# Fitting a helical minibinder to a carrier domain

How should a binder cover exposed hydrophobic side chains when acidic ones lie right beside them? That is the problem posed by this target, a carrier domain-containing protein from Gammaproteobacteria.

Target sequence: MTISSTTKEFILSCLEKVGVDNRKLAAIAQGADIYGPEGLLDSIHLVGFIAEMGEWMEARTEVSGSFFDILDGDLFENFKNINQIESLLSRRFSDVSFSS

Starting minibinder, 87 residues: SEREVKRFIRDLVRRASDNIGNNAKVVEQLEKFKDEVMASGLKASDKRLLLKIALLIFDEMVDRAGYITPRERRLRRRLKDAIEANN

Folding the sequences together gives this model.
Amino acid sequence: MTISSTTKEFILSCLEKVGVDNRKLAAIAQGADIYGPEGLLDSIHLVGFIAEMGEWMEARTEVSGSFFDILDGDLFENFKNINQIESLLSRRFSDVSFSS
Amino acid sequence: SEREVKRFIRDLVRRASDNIGNNAKVVEQLEKFKDEVMASGLKASDKRLLLKIALLIFDEMVDRAGYITPRERRLRRRLKDAIEANN
Repeated sequence: MTISSTTKEFILSCLEKVGVDNRKLAAIAQGADIYGPEGLLDSIHLVGFIAEMGEWMEARTEVSGSFFDILDGDLFENFKNINQIESLLSRRFSDVSFSS
Repeated sequence: SEREVKRFIRDLVRRASDNIGNNAKVVEQLEKFKDEVMASGLKASDKRLLLKIALLIFDEMVDRAGYITPRERRLRRRLKDAIEANN
């Protein structure tokens, strides 16, 4: 598997912090579904993952408003896999440079 | 404040995670969470956000179970009513 962007590295780091094991992380890095009917995460882990991203954002950026507003969309579409999450972050936080 | 919202979310995640596999306990924790949010001094928009998160966790739990009990149906309605009350 090739991690092609700093944003994907950030996403994987946040997933690791909420307890996603290494087998699931490797599968996710290769495009496996994260959230949805065949997703590797339940909604509890998904919310925890979003909270981890929010902590990072608050600590390193001056983004105003609630990070949790990303929950207002179609969760099955927006959080389906790592590419969809990367796209969501790019759309919602275009001014943010995600780095590890 | 956003700090208070984050504390509510982290507490909810912990309480639900500690009771994974015991839907009755998860329901109990979601009921308590709803009551705590409604009693808080948070602004309406923050309360709506927190209640929508609780509903998300609830709906997934019910979906995975493949059925909904009368108590669960009542909780779903109360969560939706609480969200509307904070419009």

Every structure here, and every gain, loss or tie in binding, is computed rather than measured. All mutations are in the binder, and each mutant is made from and compared with the best design so far.

## Helix 3 and the target's S43

Q: Binder E60 lies against target D42 and hydrogen-bonds to the side chain and backbone of target S43. If E60T were made, would binding suffer?

A: Yes, it is predicted to suffer. The mutant cannot be placed reliably on the target. Threonine is probably too short to make glutamate's hydrogen bonds.

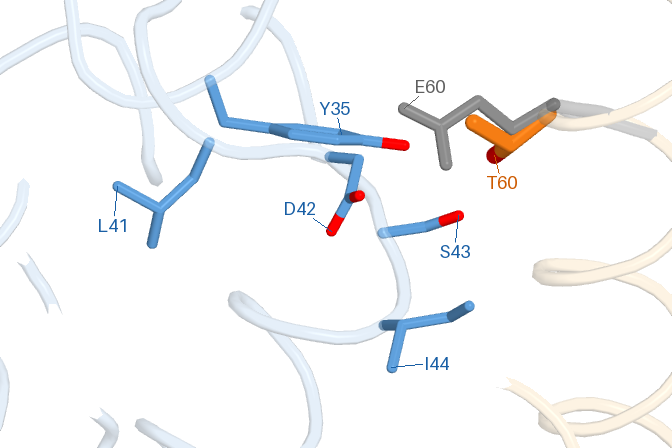
E60T, overlaid on the earlier pose, with the old side chain gray, the new one orange and target residues including D42 and S43 blue. In every panel, a dashed line is a polar contact in that particular model; the text goes by what most predictions agree on, which may be fewer bonds.

Q: Binder L56 rests on target S43. Does the L56F mutant bind less or more avidly?

A: About equally, by prediction, so leucine stays. Phenylalanine also reaches target Y35, L46, V47 and L75, but touching more surface need not mean fitting better.

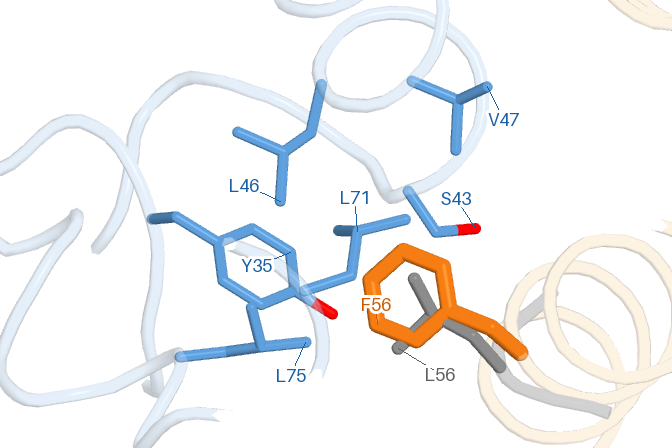
L56F among target Y35, S43, L46, V47 and L75.

Q: What is the effect, of E60Y, which replaces the hydrogen-bond partner of target S43?

A: Negative, as modelled. No dependable bound arrangement emerges. A bulky phenol presumably cannot stand in for the carboxylate, and E60 remains.

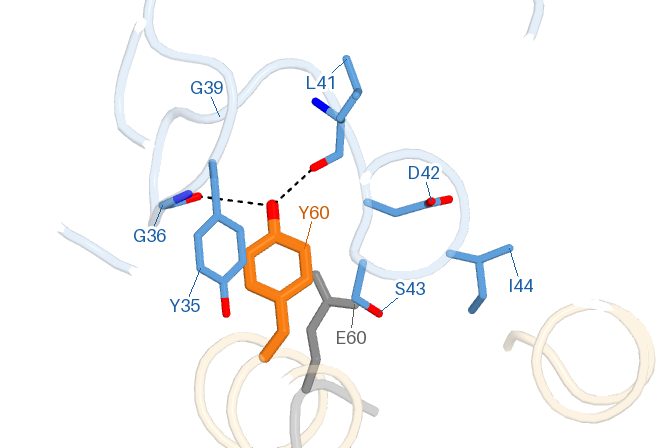
E60Y near target Y35, D42 and S43.

## Along helix 1

Q: Binder A16 touches target I44. Does A16L represent an improvement?

A: Yes, a predicted improvement, and it is carried forward. Leucine also meets I44, perhaps covering it more fully in this design. Elsewhere, binder E2 gains a hydrogen bond to the target's S66 backbone, and binder L56 reaches target F76.

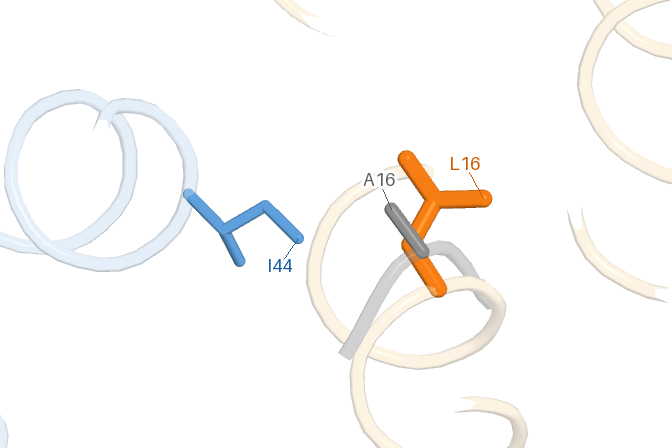
A16L beside target I44.

Q: Binder K6 forms salt bridges with target E55 and E58 and leans on F68. Does K6V leave binding unchanged?

A: No, predicted binding rises sharply, and V6 is kept. Valine sits against target E55 and F68, while binder I9 gains target V47 and A51 and binder V13 and L16 lose some packing. A compact hydrophobic residue may let the helix settle better, outweighing salt bridges that compete with water.

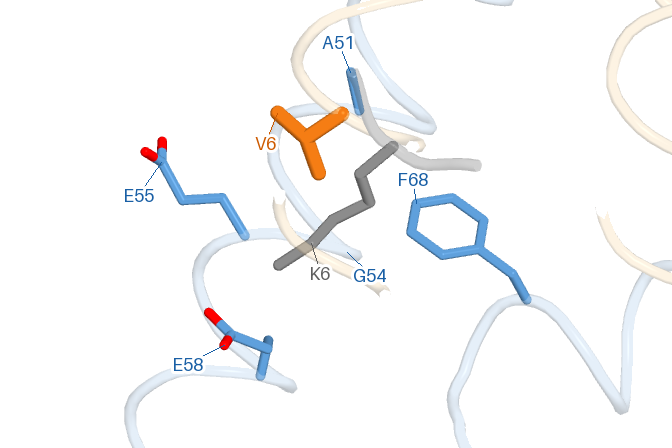
K6V with target E55, E58 and F68.

Q: Binder E2 touches target E58 and F68 and hydrogen-bonds to S66, while binder V5 rests on F68. Would binding suffer with E2A+V5A?

A: Yes, computed binding weakens, so neither is kept. A2 only grazes the target, although A5 still meets F68. The lost hydrogen bond or thinner cover over F68 could be responsible, but the pair cannot separate them.

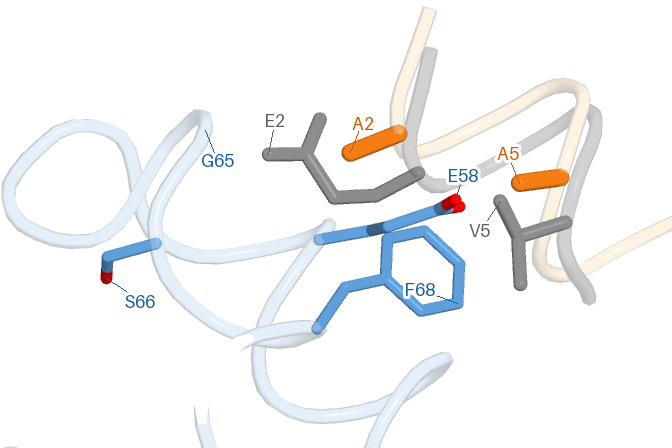
E2A+V5A near target E58, S66 and F68.

Q: Binder V6 contacts target E55 and F68, and binder L16 now just brushes target I44. Does V6F+L16I bind less or more avidly?

A: Far less avidly, by prediction, and it is set aside. F6 meets target A51, G54, F67 and F68, and I16 meets I44, but binder I9 loses target V47. The ring may wedge the helix out of position, though L16I could contribute.

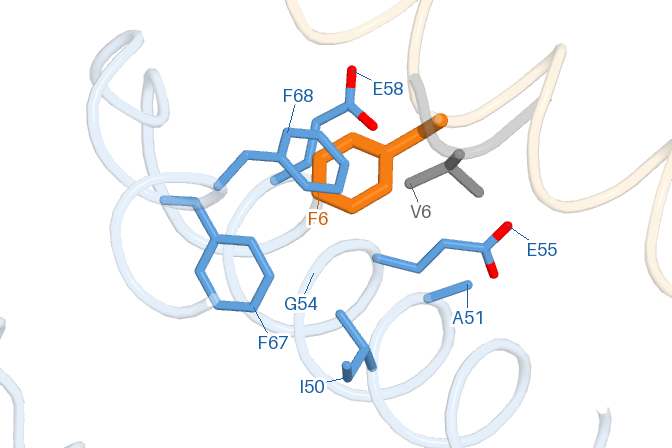
V6F among target A51, G54, F67 and F68.

## The acidic rim and the outlying helix

Q: Binder R10 forms salt bridges with target E52 and E55. What is the effect of R10Q?

A: Neutral, as modelled, so R10 stays. Glutamine only skims target A51 and E55, suggesting that these salt bridges add little net strength.

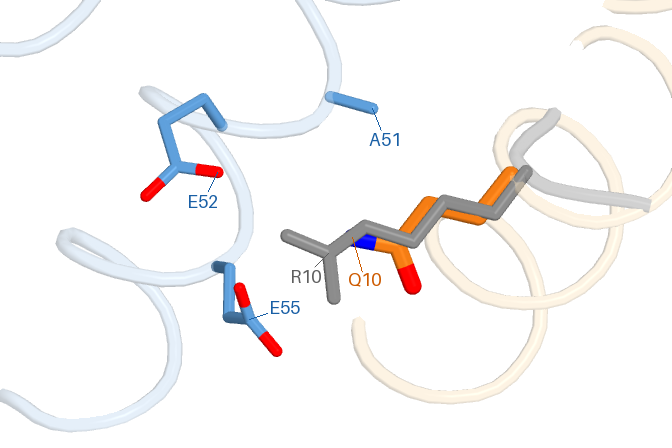
R10Q facing target A51, E52 and E55.

Q: On helix 3, binder R48 pairs with target D72, and binder I53 lies on target V47. Is R48N+I53R an improvement?

A: No, it is a large predicted regression and is dropped. N48 makes no lasting contact, while R53 lies against target V47 and L71. Burying a charge among hydrophobic residues is a likely cost, although neither mutation is tested alone.

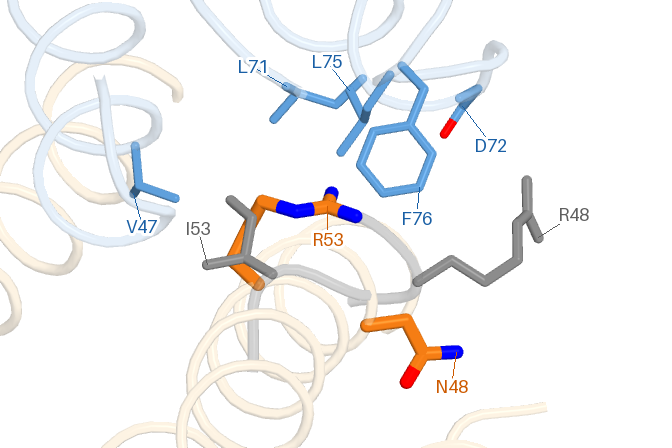
R48N+I53R with target V47, L71 and D72.

Q: Binder K32, on helix 2, has no persistent contact with the target. Does K32E leave binding unchanged?

A: Yes, predicted binding is essentially unchanged, and K32 stays. Glutamate finds no partner either, so the charge reversal is probably too distant to matter.

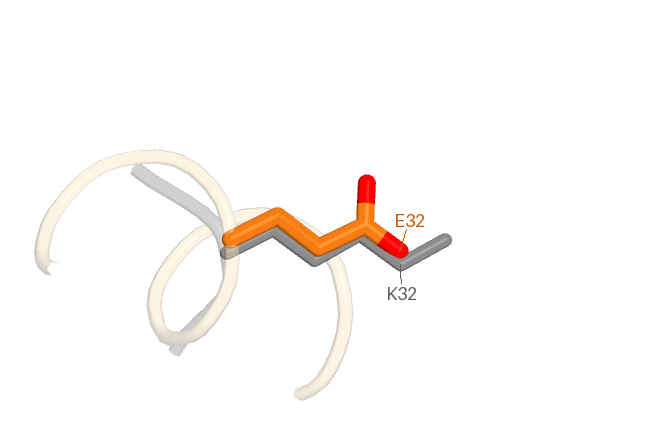
K32E, with no target residue near enough to draw.

## Around the hydrophobic patch

Q: Binder V5 sits against target F68. If V5M were made, would binding suffer?

A: No, it is expected to hold steady, and valine remains. Methionine keeps the F68 contact. Packing gained elsewhere may offset the salt bridges lost to target D69 and D72.

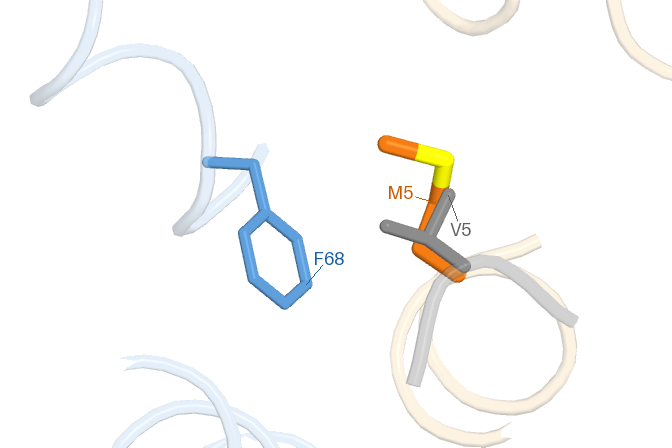
V5M beside target F68.

Q: Binder E60 now hydrogen-bonds to target Y35 as well as S43. Does E60M bind less or more avidly?

A: Far less avidly, by prediction, so E60 is retained. Methionine still touches target D42 and S43 but makes none of the hydrogen bonds. Together with the threonine and tyrosine results, this points to a need for the carboxylate, even beside acidic D42.

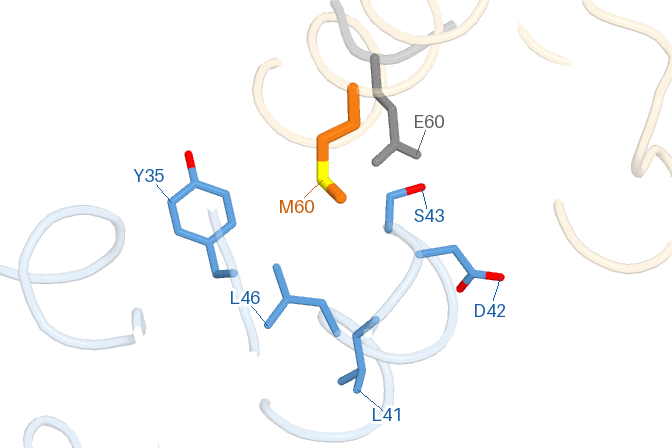
E60M with target Y35, D42 and S43.

Q: Binder R48 forms a salt bridge with target D72. What is the effect of R48K?

A: Neutral, as computed, and arginine stays. Lysine hardly reaches D72, so a close ion pair here seems dispensable.

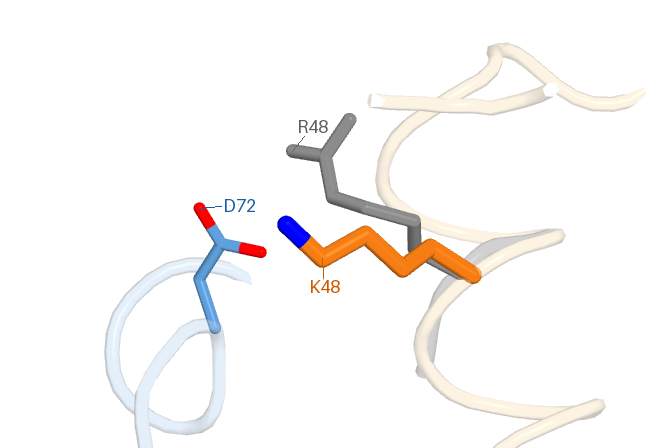
R48K near target D72.

Q: Binder E2 contacts target E58, S66 and F68, and binder R10 pairs with target E52 and E55. Does E2G+R10K represent an improvement?

A: Yes, predicted binding improves, and both are carried forward. G2 scarcely touches the target, while K10 keeps the salt bridges and adds packing against target A51. That packing may help, as may removing a negative charge near target E58, but neither mutation can take sole credit.

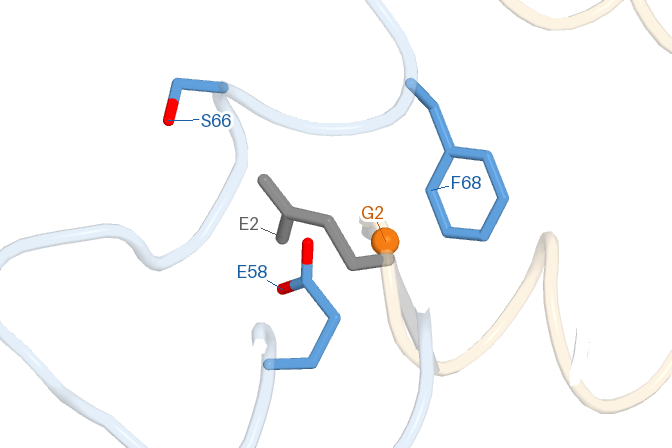
E2G near target E58, S66 and F68.

## Helix 1 and the target's I44

Q: Binder L16 lightly touches target I44, and binder K34 on helix 2 has no regular target partner. Does L16A+K34L leave binding unchanged?

A: Yes, modelled binding is about the same, and the pair is not adopted. A16 contacts I44, while L34 stays off the interface. Leucine's earlier advantage may have faded when K6V loosened its contact with I44, unless K34L masks a loss.

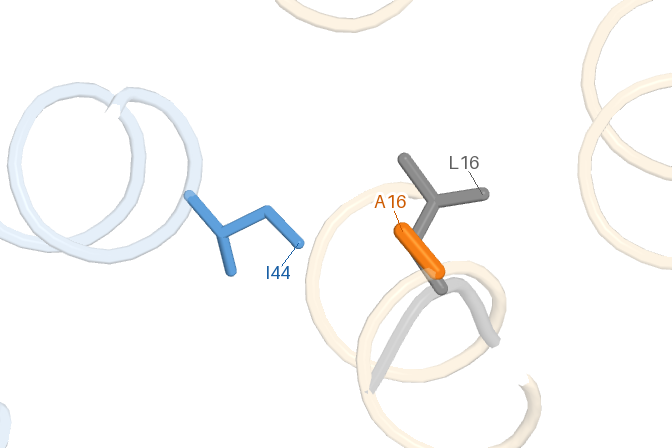
L16A beside target I44.

Q: Binder V13 makes glancing contact with target I44, V47 and G48. Would binding suffer with V13W?

A: Yes, it is predicted to suffer, so valine stays. Tryptophan presses on target V18, I44 and G48, while binder K52 loses its salt bridge to target D72. The large ring may nudge the binder out of place.

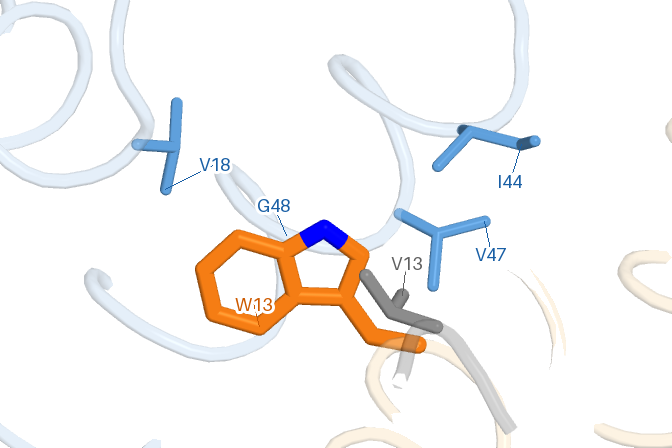
V13W among target V18, I44, V47 and G48.

## The whole interface

The best design overall carries E2G+K6V+R10K+A16L. It is predicted to bind far better than the start, through a confidently modelled interface.

Its sequence: SGREVVRFIKDLVRRLSDNIGNNAKVVEQLEKFKDEVMASGLKASDKRLLLKIALLIFDEMVDRAGYITPRERRLRRRLKDAIEANN

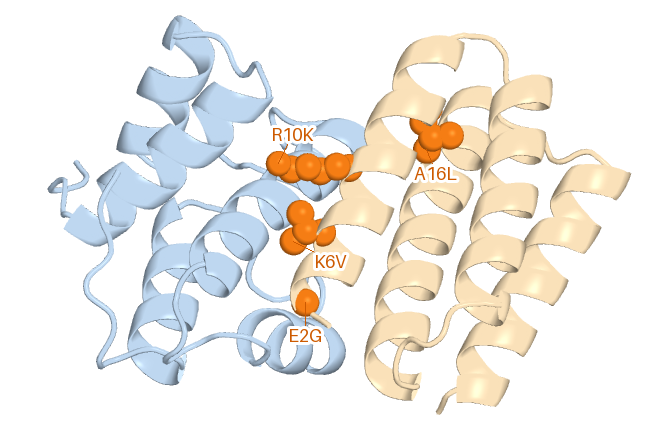
The final complex, with the target pale blue, the binder pale orange and side chains that differ from the start as orange spheres.

The predictions favor a binder that lays aliphatic side chains over the target's V47, A51, F68 and L71, here through binder V5, V6, I9, L49 and I53. Position 6 does best with compact valine, whereas position 5 tolerates methionine and nearby position 56 tolerates phenylalanine. Leucine at 16 helps in one setting but appears optional in another.

The clearest polar preference is glutamate at binder position 60, hydrogen-bonded to target S43. Salt bridges from binder positions 10 and 48 seem to matter less, although lysine at 10 together with glycine at 2 is favored.

The predictions argue against replacing binder E60 or putting tryptophan at 13. With less certainty, because each comes with another mutation, they also disfavor phenylalanine at 6, arginine at 53 and alanine at 2 and 5 together.